A phenylalanine, set between a proline and an alanine, was the most distinctive residue at this site on an archaeal HAD-IA family hydrolase. The binder was a 64-residue minibinder with two helices joined by a long loop. All structures and outcomes here were computed, with no affinity measurements to back them.

Target sequence: MDPFSKKQIKTIIFDLDGTLVDSMAIYIESIKHILSLCDVSIILRSNEVMPFAGLPAEVIYTHFLKKEGVYDSSKKEYLKNEFNKKFAELLDNKKDYFPKDSTACISQLKKKGYNIAIGTGASRAGTEKMVPKDTQDLLDTIITVDDVSTPKPNPETFLKAASLIDTDPDVCVVVGDGVNDFLAARDAKMSFILIKNSHNQDFDMVDDCDYVIDDLSELLDIF

Starting binder: MSRAERLLRQFADAVQARRDYFSDPANFPGADDGDPWNSPEARRRYLRDAVAILARYTIKQLER

This is the structural model for those sequences.
Amino acid sequence: MDPFSKKQIKTIIFDLDGTLVDSMAIYIESIKHILSLCDVSIILRSNEVMPFAGLPAEVIYTHFLKKEGVYDSSKKEYLKNEFNKKFAELLDNKKDYFPKDSTACISQLKKKGYNIAIGTGASRAGTEKMVPKDTQDLLDTIITVDDVSTPKPNPETFLKAASLIDTDPDVCVVVGDGVNDFLAARDAKMSFILIKNSHNQDFDMVDDCDYVIDDLSELLDIF
Amino acid sequence: MSRAERLLRQFADAVQARRDYFSDPANFPGADDGDPWNSPEARRRYLRDAVAILARYTIKQLER
Repeated sequence: MDPFSKKQIKTIIFDLDGTLVDSMAIYIESIKHILSLCDVSIILRSNEVMPFAGLPAEVIYTHFLKKEGVYDSSKKEYLKNEFNKKFAELLDNKKDYFPKDSTACISQLKKKGYNIAIGTGASRAGTEKMVPKDTQDLLDTIITVDDVSTPKPNPETFLKAASLIDTDPDVCVVVGDGVNDFLAARDAKMSFILIKNSHNQDFDMVDDCDYVIDDLSELLDIF
Repeated sequence: MSRAERLLRQFADAVQARRDYFSDPANFPGADDGDPWNSPEARRRYLRDAVAILARYTIKQLER
């Protein structure tokens, strides 16, 4: 049964990190790098980071630095800059950080006549670095943290995407992996599909999600 | 420290980090108290709902 049979979905809005891009490993390694700059060497697993998901990386590495008794607030801007530099370096070293399956899914949905957007908490610069140019050309719009006054979980990111495409929220669906995506989509009055990944298996938003997928290719069966 | 104790401490730490983040106006410089989506009340609602999801996550982790 088509879970959206009562709605004529016209617009699909993707989150970027954890949805179109498997960026969690790079994110964790970037946090570990910050800890190592402060002489903290710990094993950091995804289940130790996921409870903090949706908070800025600074909040997360600051938590661990304070827990180890070595946080120095005078280094705040230095550590933020070092995190961004390491994250960018790790992206550059990963040859296929934007999976071909993500591009193929977007291409096929466009061929089926859907409007496709990205709504992300990442910066404009980071988004354009992560999304290949030929994939950017397929998108109807891209809304980043730099395009809004208030980030997720505020609905502004998704509402602005719908507005620029000239579609009503009730014909929009958000595809995301995180709590902030779900909360923002709910308050935007949009449908929400949760994509499961290796890091969010135990997040239980079942009562509130319209559908759950394990792979982006499942969208081609739904739409 | 047992696995259960570690998971419960992680939950408590994550709740506190979210509480600190959403209660600090400096983290929301574009917020306008007249906008129901940007208000302190909306931020408290987001915190409540995020914590509820995190609690269910922690319960599932404990069951493994």

The binder's first helix lay across that phenylalanine, target F52, and the neighbouring stretch from P51 to P56. Its loop reached target T150 to P155, while its second helix ran past target V179 to D187 and D202 to M205. Each mutant was compared with the parent, meaning the best design up to that point.

## Mutant 1: R18Q and W37E

Binder R18, on the first helix, hydrogen-bonded to the backbone of target P51 and A53 and rested on L55. Binder W37, in the loop, touched target P155 and made a backbone hydrogen bond to N154. The double mutant was expected to be a weaker binder and was dropped. Q18 kept only the L55 contact, while E37 retained the tryptophan's contacts but brought a negative charge near target D187. Either the lost hydrogen bonds or the repulsion could have been responsible.

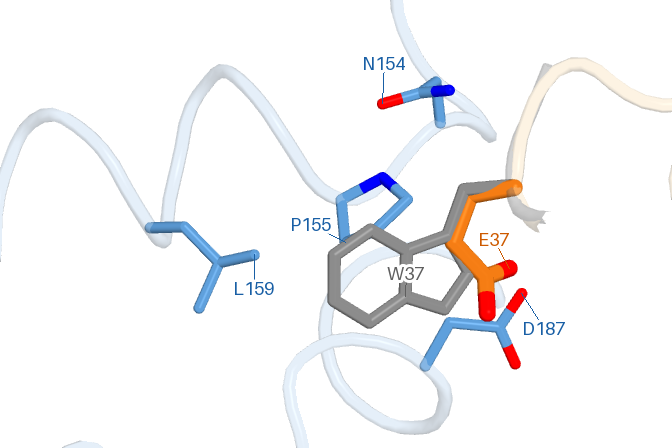
W37E beside target N154, P155 and D187, with the old side chain in gray, the new one in orange and target residues in blue. Dashes in these pictures mark polar contacts in a single prediction; the discussion ignores those that don't recur across predictions.

## Mutant 2: R64Q

The binder's last residue, R64, formed a salt bridge with target D202. With glutamine there, the mutant was level with the parent by the score and was not kept. Q64 only grazed D202, while binder R6 picked up a salt bridge with target E48. An ion pair at a chain end is often mobile and well solvated, so this one may have been worth little.

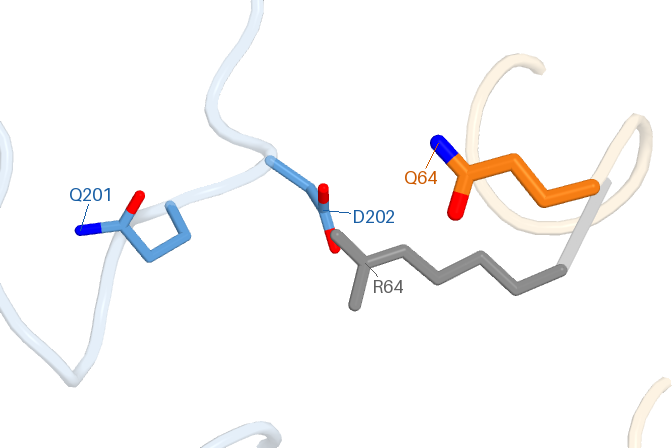
R64Q with target Q201 and D202.

## Mutant 3: Q10L and I53M

Binder Q10, on the first helix, leaned on target E48, and I53, on the second, sat against target V179, F182 and M205. Predicted binding was essentially unchanged, so the parent stayed. L10 added target P51 to its contacts, and M53 traded M205 for D208 while holding V179 and F182. The exchange of one greasy side chain for another seemed tolerated, though opposing effects could have cancelled.

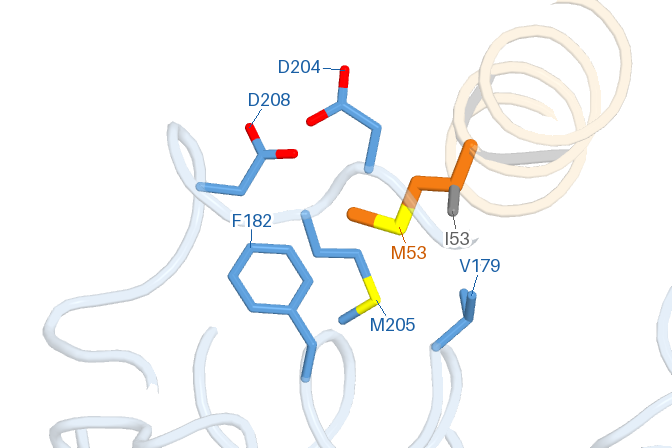
I53M among target V179, F182, M205 and D208.

## Mutant 4: R18D

This mutation replaced only the binder arginine that bonded to the backbone of target P51 and A53. It was predicted to diminish binding and was discarded. D18 lost those bonds and hardly reached target L55. Backbone carbonyls need a hydrogen-bond donor, and a short, negatively charged aspartate has none to offer on its side chain, which probably explained the loss.

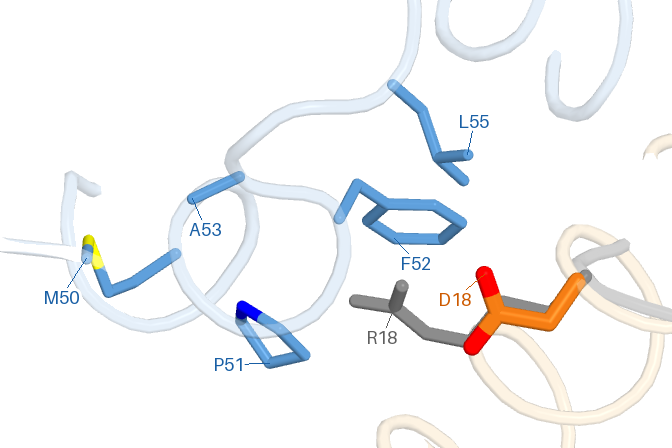
R18D facing target P51, A53 and L55.

## Mutant 5: R18D and F22V

Here R18D was combined with a mutation one helical turn along, where binder F22 lay against target P153. The pair was far inferior by the score and was rejected. No reliable binding pose emerged, so new contacts could not be assigned. Since R18D alone had cost less, replacing the ring with a small valine probably added to the damage.

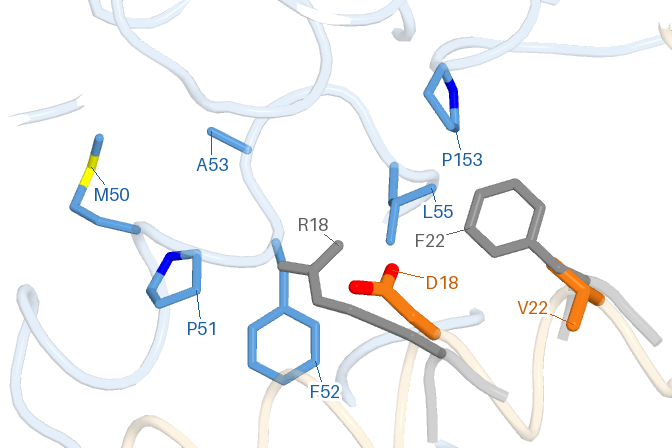
R18D and F22V with target P51, A53, L55 and P153.

## Mutant 6: Y57A

Binder Y57, on the second helix, touched target P51, D202 and F203. The alanine mutant was expected to be a stronger binder and became the parent. A57 retained only F203, but the first helix gained contacts: binder R6 paired with target E48, D13 met F52, and A17 met H63. The bulky tyrosine may have kept the binder from settling against the target.

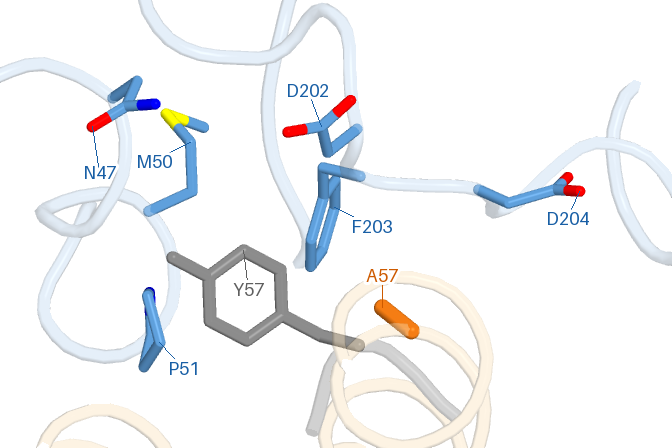
Y57A near target P51, D202 and F203.

## Mutant 7: A12L and W37A

Binder A12, on the first helix, had no lasting contact with the target, and W37 in this parent lay against target P155 and D187. The score showed no real difference, and neither mutation was retained. L12 also stayed off the interface, while A37 touched P155 and bonded to target N154 through its backbone. The large indole therefore seemed dispensable.

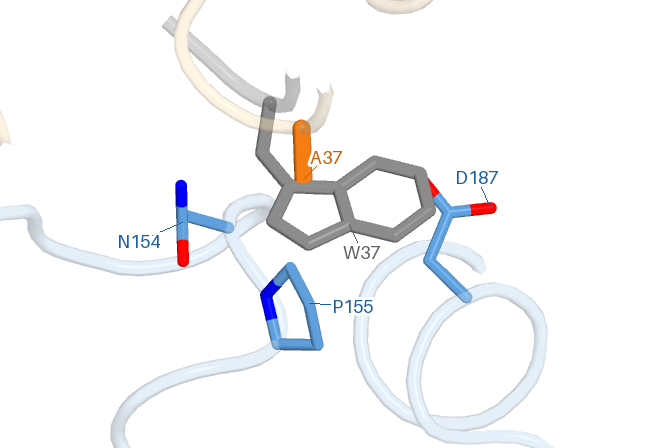
W37A beside target N154, P155 and D187.

## Mutant 8: R18S

In this parent, binder R18 hydrogen-bonded to target N180 in addition to its contacts with P51, A53 and L55. Serine was predicted to diminish binding, so arginine stayed. S18 made none of the hydrogen bonds and only brushed L55. With a neutral replacement also losing ground, acidity was unlikely to be the whole story at this position. Arginine's reach and its several donor groups probably mattered.

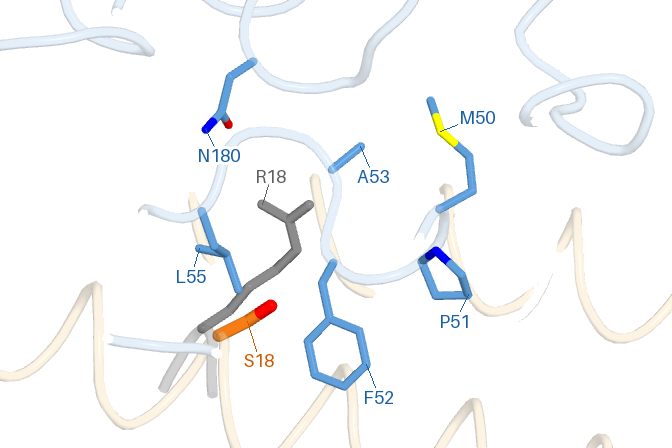
R18S facing target P51, A53, L55 and N180.

## Mutant 9: N38T

Binder N38, in the loop, rested on target T150 and hydrogen-bonded to it. The threonine mutant came out inferior by the score and was set aside. T38 still touched T150 but without the bond, and the first helix lost contacts with target E48 and F52. Threonine is polar too, but its branched side chain presumably could not put a hydroxyl where the amide had been.

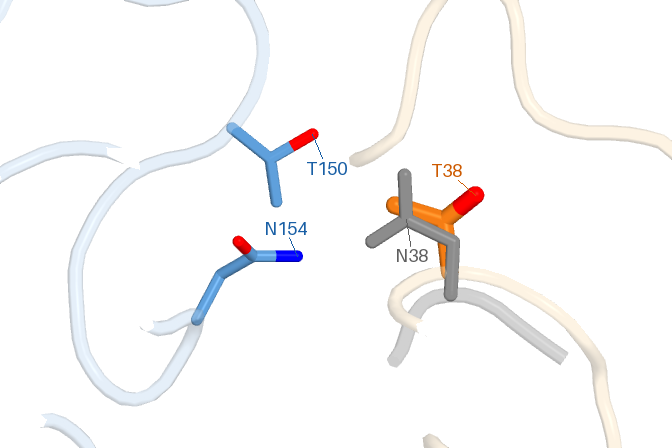
N38T with target T150 and N154.

## Mutant 10: A50F and K60R

On the second helix, binder A50 only skimmed target V179 and L183, and K60 formed a salt bridge with target D204. Together the mutations were expected to give a weaker binder and were not adopted. F50 pressed against V179 and R60 preserved the salt bridge, but binder R6 and D13 lost target E48 and F52. The added ring might have nudged the binder out of place, although its effect was not separated from that of K60R.

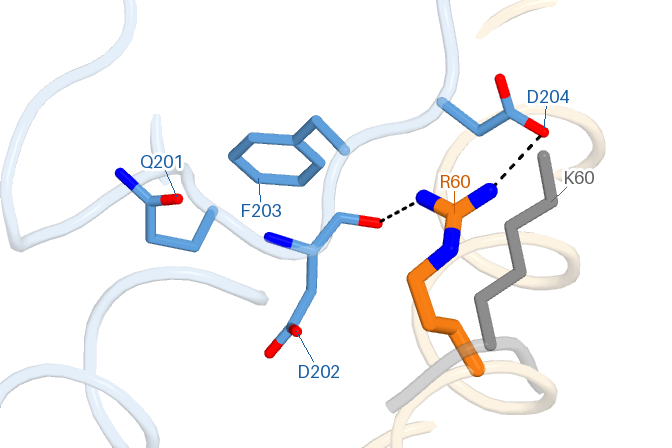
K60R next to target D202, F203 and D204.

## Mutant 11: L7Y

Binder L7, early in the first helix, touched target E48. Tyrosine left predicted binding about where it was, and the parent was unchanged. Y7 found no consistent partner on the target. A leucine against a glutamate at the rim of the interface had probably contributed little to begin with.

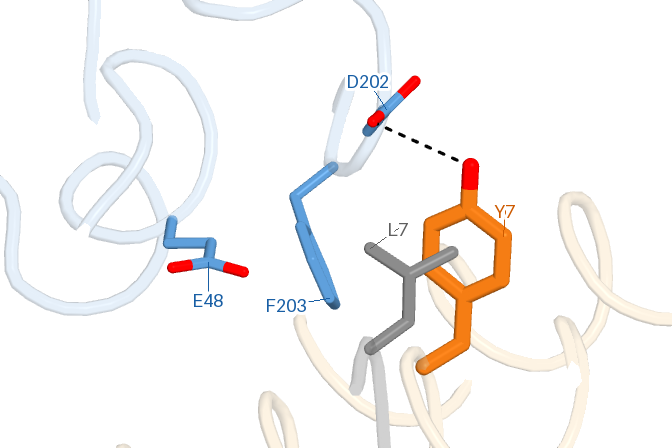
L7Y with target E48, D202 and F203.

## Mutant 12: R56T

Binder R56, on the second helix, was salt-bridged to target D208. The mutant was comparable to the parent by the score and went no further. T56 no longer held on to the target. As with binder R64, an ion pair along this acidic edge appeared expendable, perhaps because water competes well for such charges.

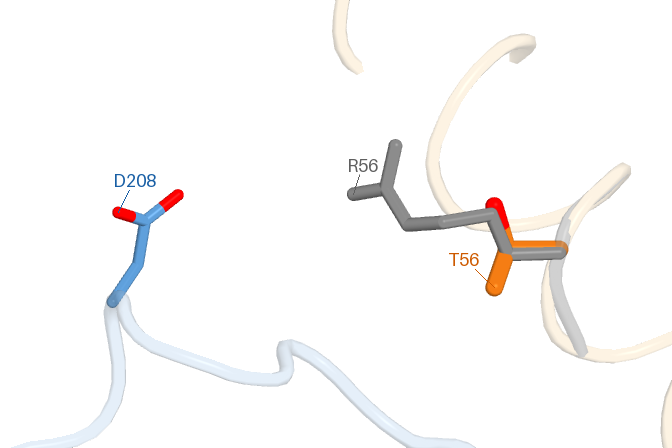
R56T opposite target D208.

## Mutant 13: W37F and A50S

Binder W37 lay on target P155 and D187, and A50 sat just within reach of target V179 and L183. The combination was predicted to boost binding, and both mutations entered the parent. F37 kept the tryptophan's contacts and added a backbone hydrogen bond to target N154, while S50 remained as marginal as alanine. The contacts did not explain the gain well, since A37 had made the same bond without an improvement, and neither mutation was tested alone.

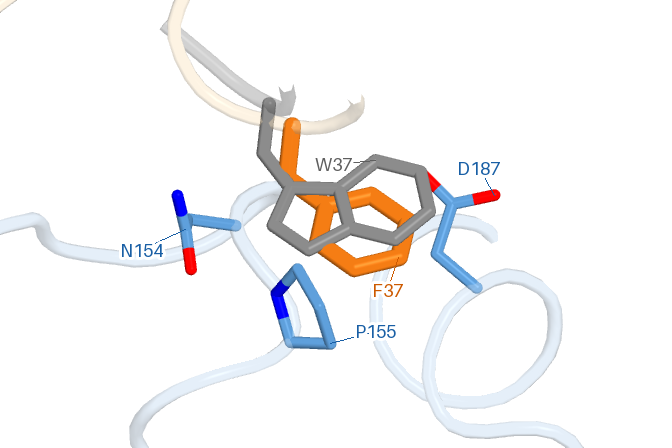
W37F beside target N154, P155 and D187.

## Mutant 14: Y46R

Binder Y46, on the second helix, nestled against target P153, L183 and D187 and hydrogen-bonded to D187. With arginine, the design was expected to be a much weaker binder, so tyrosine remained. R46 still touched P153 and L183 and even formed a salt bridge with D187, while binder F37 lost its backbone bond to target N154. A flexible, charged side chain was probably a poor substitute for a flat ring against proline and leucine.

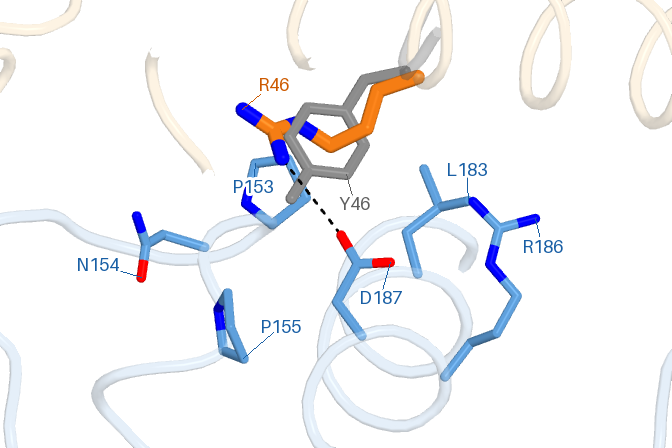
Y46R among target P153, L183, R186 and D187.

## Mutant 15: F22G

Binder F22, which covered target P153, was changed to glycine. This was predicted to diminish binding sharply and was abandoned. G22 had no steady contact, the binder shifted on the target, and binder Y46 lost its hold on target D187. Glycine can loosen a helix, but the earlier result with valine suggested that losing the ring against the proline was also to blame.

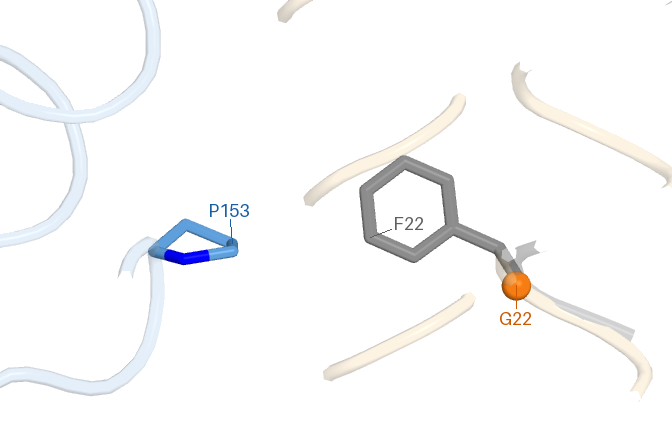
F22G opposite target P153.

## Mutant 16: N27F

Binder N27 sat in the loop without a regular partner on the target. The phenylalanine mutant was superior by the score and took over as parent. F27 settled on target P56 and V59. Elsewhere, binder R6 and Q10 gained contacts around target I43, E48 and F52, while a few others were lost. The likeliest source of the gain was the new ring covering a nonpolar patch that asparagine had left unused.

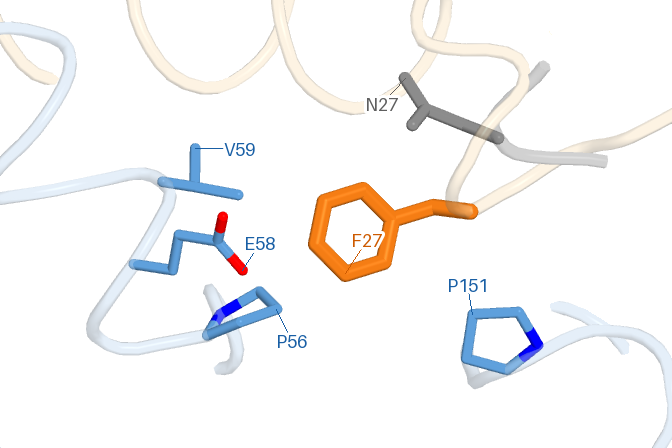
N27F with target P56, V59 and P151.

## Mutant 17: F37N and Y46W

Binder F37 touched target P155 and D187, while Y46 lay against target P153, L183 and D187 and hydrogen-bonded to the aspartate. The double mutant was expected to be a stronger binder, and both mutations were kept. N37 touched P155 and bonded to target N154 through its backbone. W46 rested on P153, N154 and L183 and preserved the hydrogen bond to D187. Tryptophan offers a broad ring and an NH donor, which plausibly suited this spot, but the credit could not be divided between the two mutations.

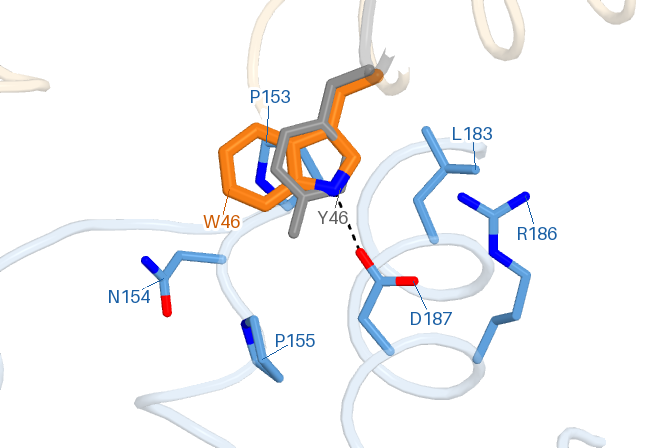
Y46W among target P153, N154, L183 and D187.

## What the predictions favored

The last mutant was the best overall, far superior to the start by the score and with a confidently modelled interface. It carried N27F, W37N, Y46W, A50S and Y57A.

Final binder: MSRAERLLRQFADAVQARRDYFSDPAFFPGADDGDPNNSPEARRRWLRDSVAILARATIKQLER

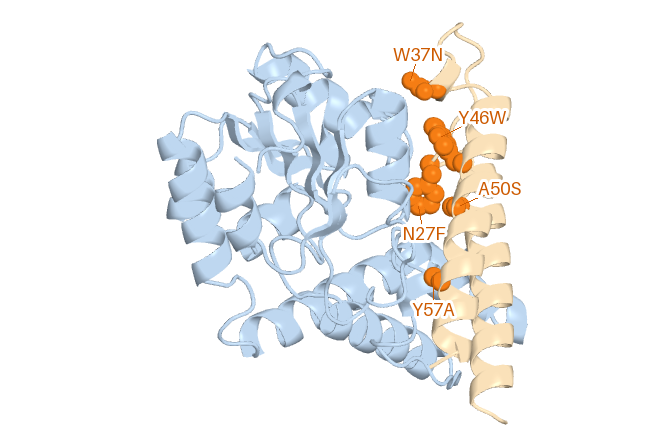
The final complex, with the target in pale blue, the binder in pale orange and side chains that differ from the start as orange spheres.

The predictions favored aromatic rings against the target's prolines: binder F22 on target P153, F27 on P56 and V59, and tyrosine or tryptophan at binder position 46, covering P153 and L183 while hydrogen-bonding to D187. They also favored arginine at binder position 18, reaching the backbone of target P51 and A53, and asparagine over threonine at position 38, near target T150 and N154.

On the binder's second helix, alanine was preferred to tyrosine at position 57, facing target F203. Small residues looked safer at position 50, beside target V179, although that evidence came only from double mutants. Binder positions 7 and 37 seemed permissive, and the salt bridges from R56 and R64 could each be lost at little predicted cost.

The changes to avoid, by these predictions, were shortening binder R18, removing the ring at position 22, and trading the aromatic residue at 46 for arginine, even with a salt bridge on offer. An acid at position 37, close to target D187, was also suspect, though never tested alone.